# Fitting a minibinder to a COQ10 START domain protein

A protein surface that mixes greasy side chains with arginines poses a double problem: a binder must cover the nonpolar patches while leaving the charges paired or in water. The site here, on a bacterial coenzyme Q-binding protein COQ10 START domain-containing protein, is such a surface.

Target sequence: MIVVERRRTVAAPRSSVWAVLVDPWRFGDWWPRAVSSERAGAGAWRARLAPPRRPQATVTAVFERCETHEPTRFVFRQRVDGTPFGRTFRRVEWAFELARRGDGVSERTEIAATARVELKGLGRLGSLQVRRAFRRTADSALARLDALLAGDPRKA

Starting binder, 94 residues: SLEFLEEFLDFFFFFFGDLEDDETEEEKKADEALADEAAEEFLEEMKRKGISSDDPEEYEDALVDFFNRYRRRYGGGDLFVYFFVRRIYERLAQ

Predicted starting complex, target first:
Amino acid sequence: MIVVERRRTVAAPRSSVWAVLVDPWRFGDWWPRAVSSERAGAGAWRARLAPPRRPQATVTAVFERCETHEPTRFVFRQRVDGTPFGRTFRRVEWAFELARRGDGVSERTEIAATARVELKGLGRLGSLQVRRAFRRTADSALARLDALLAGDPRKA
Amino acid sequence: SLEFLEEFLDFFFFFFGDLEDDETEEEKKADEALADEAAEEFLEEMKRKGISSDDPEEYEDALVDFFNRYRRRYGGGDLFVYFFVRRIYERLAQ
């Protein structure tokens, strides 16, 4: 089991962060390398991901909701079986936890992103690389969320 | 068949291809040379033990076991894993 946890505090109300996190149509705005995202049935969504070395050769990743505890905790999983990911990963799960920060004059939100990853087959050779890649994914997702929420919050 | 090796190499390229940004060309050459040596040792061990790539699950388990033993002795950089599997694939595909 590989566990990666990254944190970032953003200058936005927890409800605003929550609204972005749980919206499958917004996933492509903050998920790293996501070109597009769309709903794929109840509690599931599909994203096209652009690989680093061949960005035009997109790979479809399917995600599904596991837990939703508004406005504090959102957990989703990647469906790996029957996809290119299924030979390397047995399980990929993401959890996002939100905590209010600040003195109440300007609400800030701490976002904790946790990835839980189980490897299989030859994927077991790459545990260090997988840990680093998921850390970079978490940091990038958090940075993009920060930028997205800072864009024009008054326009709401 | 060697499909399981090809699929790993393709997957590594798609998802870890940018992780080698921290390696210089000299470090990449060192990783490749070490990986080539490790791959030849692995292939000889498999021949000695009679373990065939025709059984992918057994071959994968043997490969992971060898890698964990070898890497602990010699180290290796971020790209070692890719070069190691690539060399094994090239030798088996001959």

All structures and binding outcomes here are computer predictions, and none has been measured.

At the start, the binder's phenylalanine-rich helix 1 spans several target loops and a target helix, while its helix 3 lies against target L122, R124 and L125. Acidic binder residues meet the surrounding arginines. Each candidate makes one or two replacements in the working design, the best binder up to that point.

## Helices 1 and 3 on the target surface

Judged against the working design, F16->M with F67->I confers diminished predicted binding. Binder F16 packs against target Q129, V130 and A133, and methionine no longer reaches A133. I67 still meets target L125. Both replacements trade a ring for an aliphatic chain, and either could be responsible.

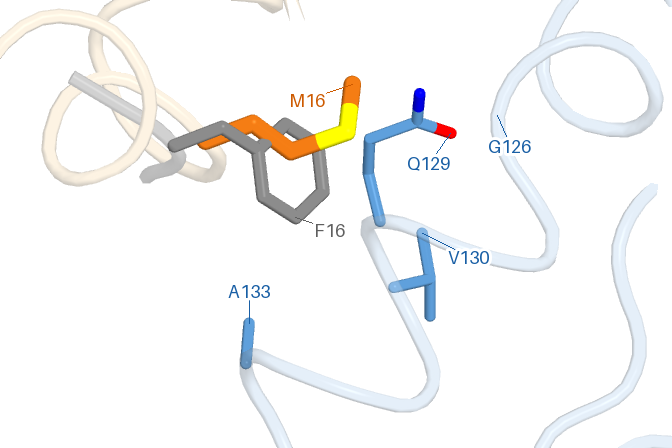
F16->M beside target G126, Q129, V130 and A133, with the old side chain gray, the new one orange and target residues blue. Only one of the repeated predictions is pictured each time, with dashes for its possible hydrogen bonds; the text goes by what most predictions agree on, which may be fewer bonds.

Introduced into the binder, F16->S with F67->L gives a predicted affinity that is compromised. Serine makes no lasting contact with the target, probably being too small to cover the patch under F16. L67 keeps the contact with target L125, but its share of the loss cannot be separated out.

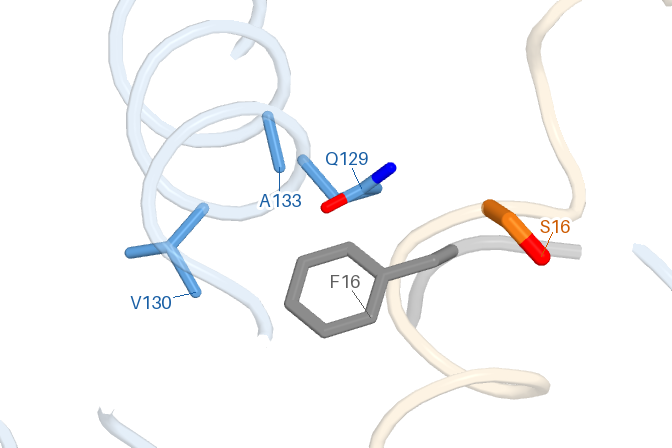
F16->S near target Q129, V130 and A133.

After F11->T and V85->W, the binder is expected to hold the target far more loosely. Binder F11 rests on target F85, T88 and F89, while binder V85, in helix 4, only grazes target L125. The candidate yields no reliable bound arrangement, so lost aromatic packing and crowding by tryptophan are both only guesses.

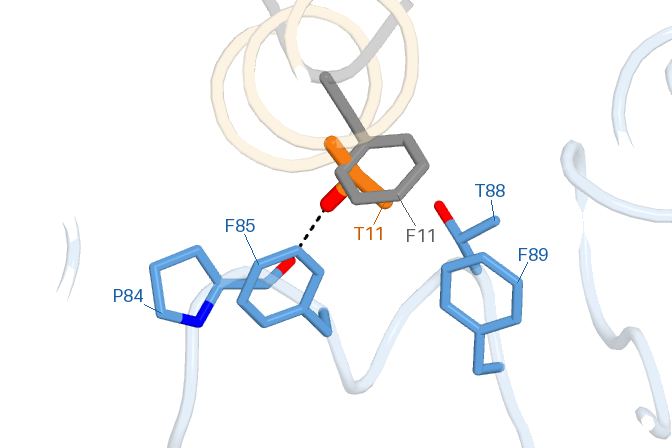
F11->T with target P84, F85, T88 and F89.

The next candidate, F16->Q with V64->Q, is a large regression in predicted binding. Q64 keeps valine's packing on target R124 and L125 and adds a hydrogen bond to R124. Q16, however, leaves its patch and merely brushes target R53, and binder F11 loses target F85. The new hydrogen bond apparently cannot offset the other changes.

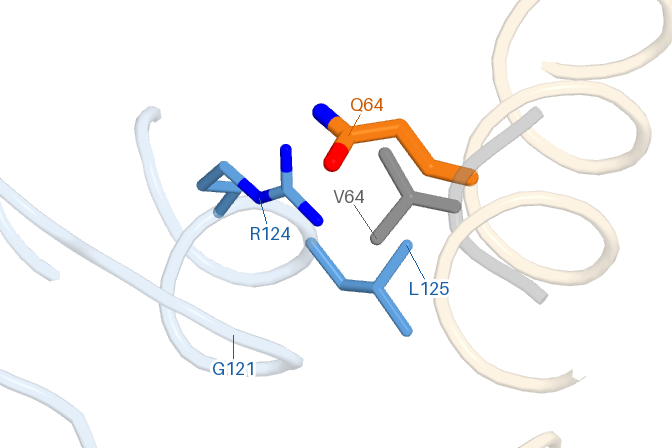
V64->Q beside target G121, R124 and L125.

## Helix 4 and target Q129

The predicted effect of V81->Y is improved target engagement, and it enters the working design. Valine touches target L125, whereas the longer tyrosine reaches target Q129, whose amide can lie against a ring. Helix 1 adjusts too: binder F8 gains target L125 and binder F12 gains target T88 and G126, although binder F16 loses Q129 and the salt bridge from binder D18 to target R33 opens. This lone replacement earns the credit, perhaps partly through that repacking.

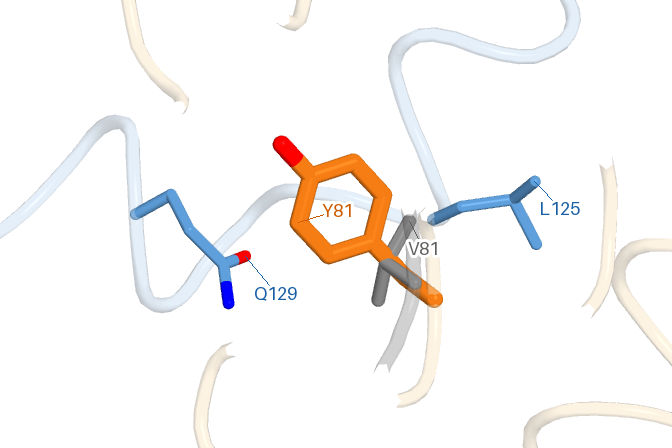
V81->Y with target L125 and Q129.

## The two ends of helix 1

In the F16->L, E20->A variant, the binder's modelled hold is weaker. F16, now packed on target F89, V130 and A133, gives way to a leucine that only skims the surface. Alanine removes E20's salt bridge to target R53, though binder D21 takes up that arginine. This compensation points tentatively toward the lost ring as the greater cost.

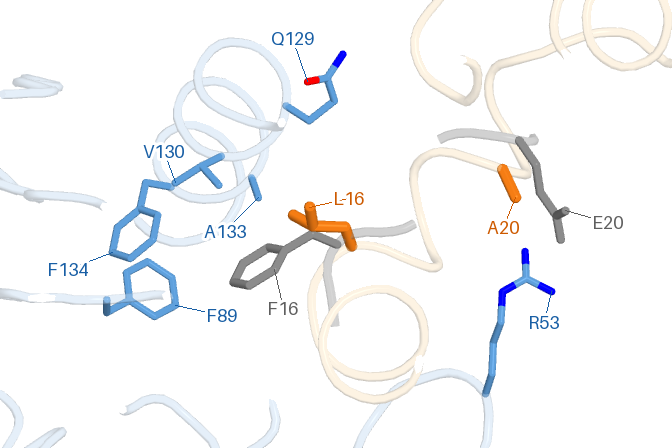
F16->L and E20->A among target R53, F89, Q129, V130, A133 and F134.

Compared with the working design, E7->S with F11->M confers essentially no change in predicted binding, and neither is kept. Serine gives up the salt bridge to target R87. Methionine retains target P84 and F85 but loses T88, while binder F12 gains target F89. A neutral pair need not mean that each replacement is harmless.

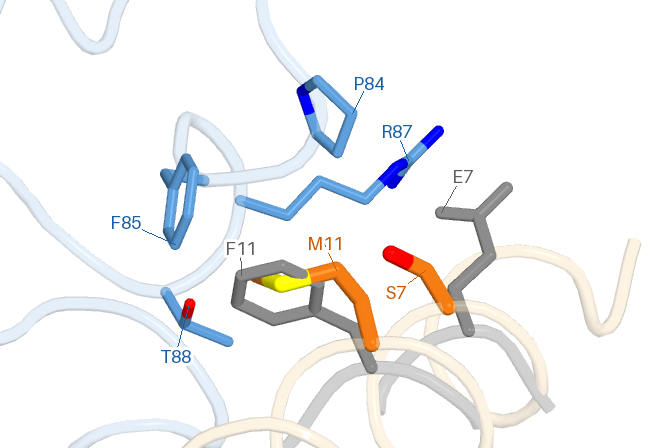
F11->M and E7->S near target P84, F85, R87 and T88.

## The nonpolar faces of helices 1 and 3

Introduced alone, F67->L gives a predicted affinity that is severely compromised. Both side chains touch target L125, so the local contact explains little. Farther off, binder F4, F8 and F12 lose target L122, L125 and T88 respectively, while binder F14 and F15 find new partners. The ring may brace the binder's helices. The earlier pair containing F67->L costs less, so the penalty seems to depend on context.

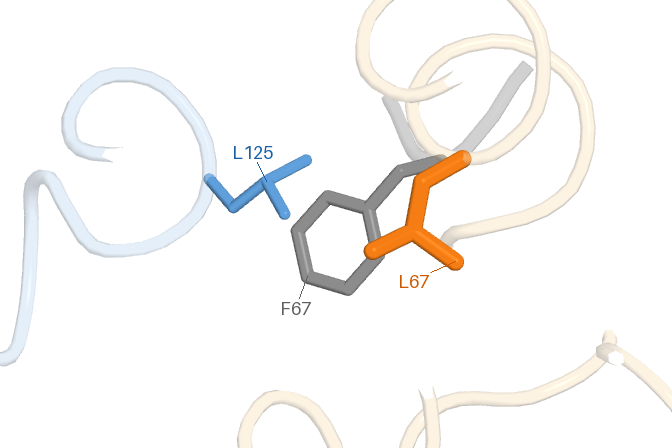
F67->L beside target L125.

After L5->F and F12->Y, the binder is expected to hold on more loosely. F5 firms up a marginal contact with target L122. Y12, however, loses the whole seat that F12 occupies on target T88, G123, G126, Q129 and V130. Glycines let a ring approach the backbone closely, which may leave no room for an added hydroxyl.

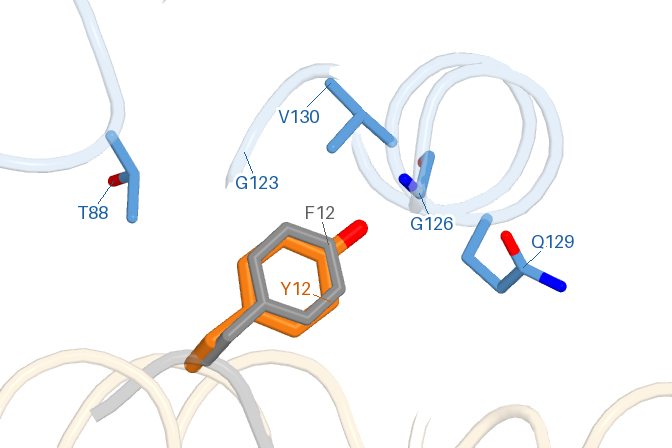
F12->Y with target T88, G123, G126, Q129 and V130.

F11->M by itself is a regression in predicted binding. Methionine again keeps target P84 and F85 and loses T88, and here binder F8 and F12 also shed contacts. A flexible chain may support this cluster less well than a ring. Why adding E7->S masks the cost is unclear from the contacts.

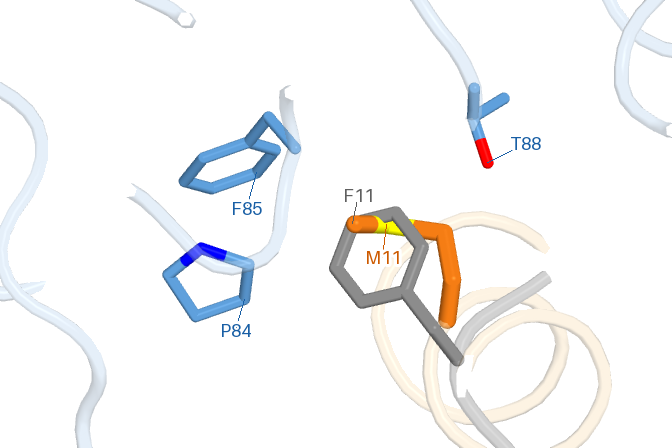
F11->M beside target P84, F85 and T88.

With F12->M and F67->D, predicted target engagement is greatly reduced. Like tyrosine, methionine fails to settle into F12's seat, suggesting that shape matters there as well as greasiness. D67 still touches target L125, but puts a charge against a hydrocarbon side chain, where shedding water is costly. Both may contribute.

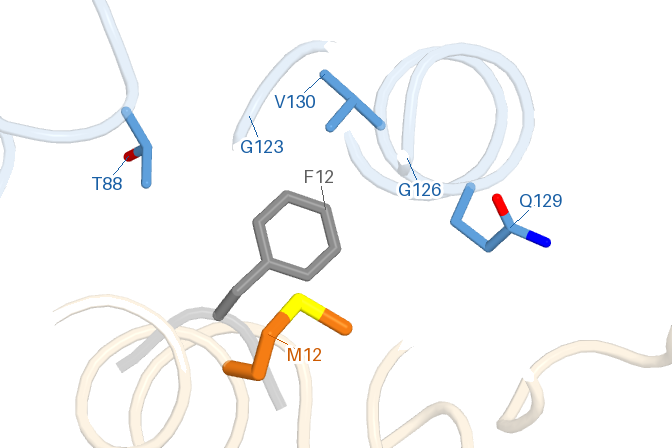
F12->M near target T88, G123, G126, Q129 and V130.

In the F15->I, V64->D variant, the modelled hold is much weaker. The binder shifts on the target, and I15 meets target T88 and F89 in place of F15's partners P51, V59 and F85. D64 lies against target R124 and L125 without forming a salt bridge. A nearby arginine evidently does not guarantee that an acid will be paired.

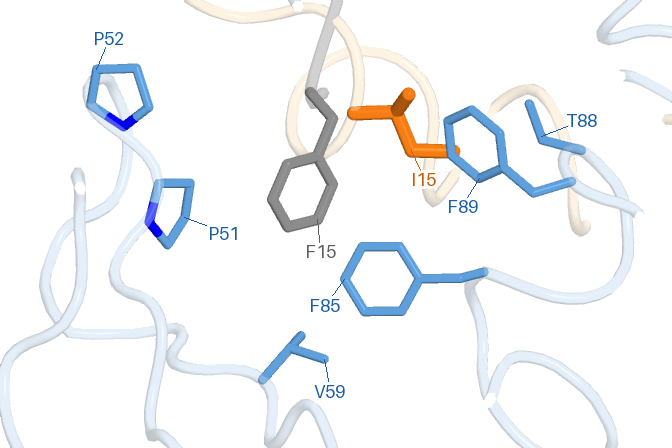
F15->I among target P51, P52, V59, F85, T88 and F89.

## Around the target's loops

Judged against the working design, E20->R with F67->K confers diminished predicted binding. R20 turns a salt bridge with target R53 into a meeting of like charges, which probably repel. K67 still packs on target L125, perhaps through its hydrocarbon stem, but binder F8 and F12 lose contacts, as they do with F67->L.

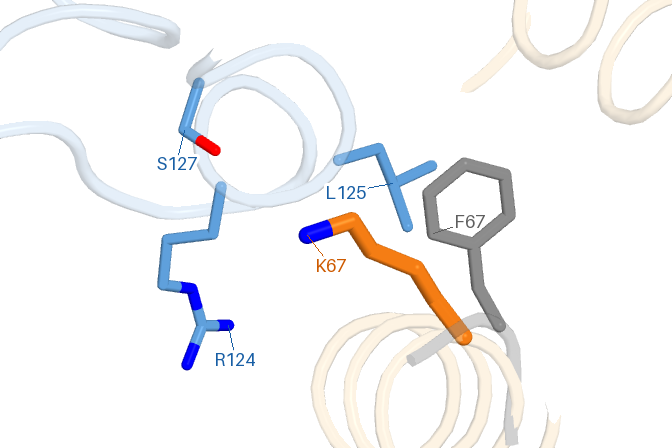
F67->K beside target R124, L125 and S127.

Introduced together, F14->H and S53->P give a predicted affinity that is improved, and both join the working design. H14 preserves the backbone hydrogen bond to target R53, packs on R53 and R54, and adds a hydrogen bond to R54. A polar ring plausibly suits this charged edge. Binder position 53 has no steady target contact before or after, but proline could stiffen its loop, so histidine cannot take sole credit.

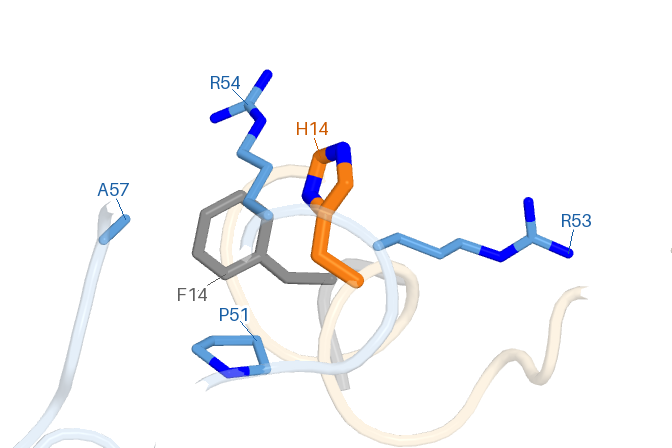
F14->H with target P51, R53, R54 and A57.

After E3->D and F11->M, the binder is expected to hold on far more loosely, and the working design stands. Binder position 3 stays clear of the target. F11 now covers target V59, P84 and F85, whereas methionine moves to F85, T88 and F89, and binder F8 and F12 both lose T88. Methionine may be displacing its neighbors, although aspartate could also weaken helix 1.

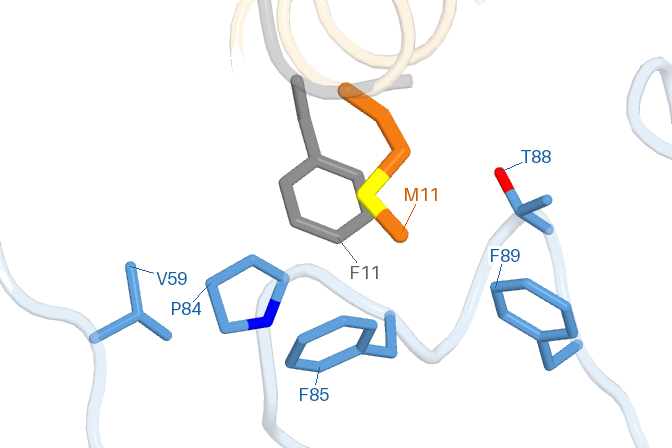
F11->M among target V59, P84, F85, T88 and F89.

## What the target asks of a binder

The best design carries V81->Y, F14->H and S53->P. Its predicted binding is far better than the starting binder's, and its interface is modelled with confidence.

Final sequence: SLEFLEEFLDFFFHFFGDLEDDETEEEKKADEALADEAAEEFLEEMKRKGISPDDPEEYEDALVDFFNRYRRRYGGGDLFYYFFVRRIYERLAQ

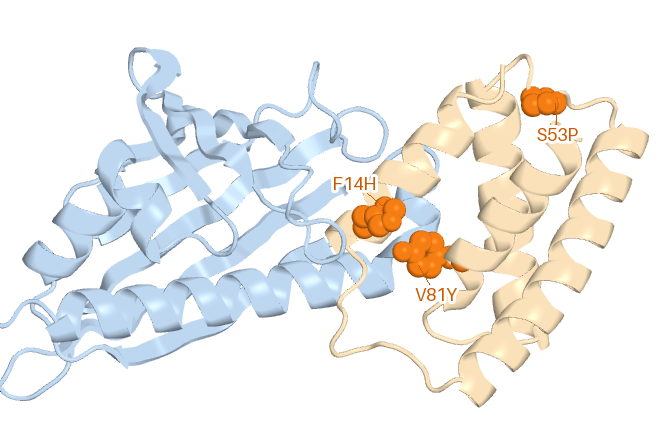
The final complex, with the target pale blue, the binder pale orange and side chains that differ from the start as orange spheres.

The predictions favor a core of phenylalanines on the binder's helix 1: F11 on target V59, P84 and F85; F12 against target G123, G126 and V130; F15 on target L49, P51, V59 and F85; and F16 on target F85, F89 and V130. Around target L125 they favor nonpolar binder F8, L63, V64 and F67, with Y81 extending to target Q129. Single replacements support the rings at 11, 67 and 81, while the case for 12, 15, 16 and 64 rests on pairs, and F8 and L63 are untested.

At the rim, the predictions favor polar partners for the target's arginines. Binder H14, in company with P53, meets target R53 and R54. The binder's acids pair with target R53, R87, R124, R132 and R136, though individual salt bridges come and go. The changes to avoid are shrinking the core phenylalanines or making them flexible, adding a hydroxyl at 12, putting a charge against target L125, and placing a positive side chain beside target R53.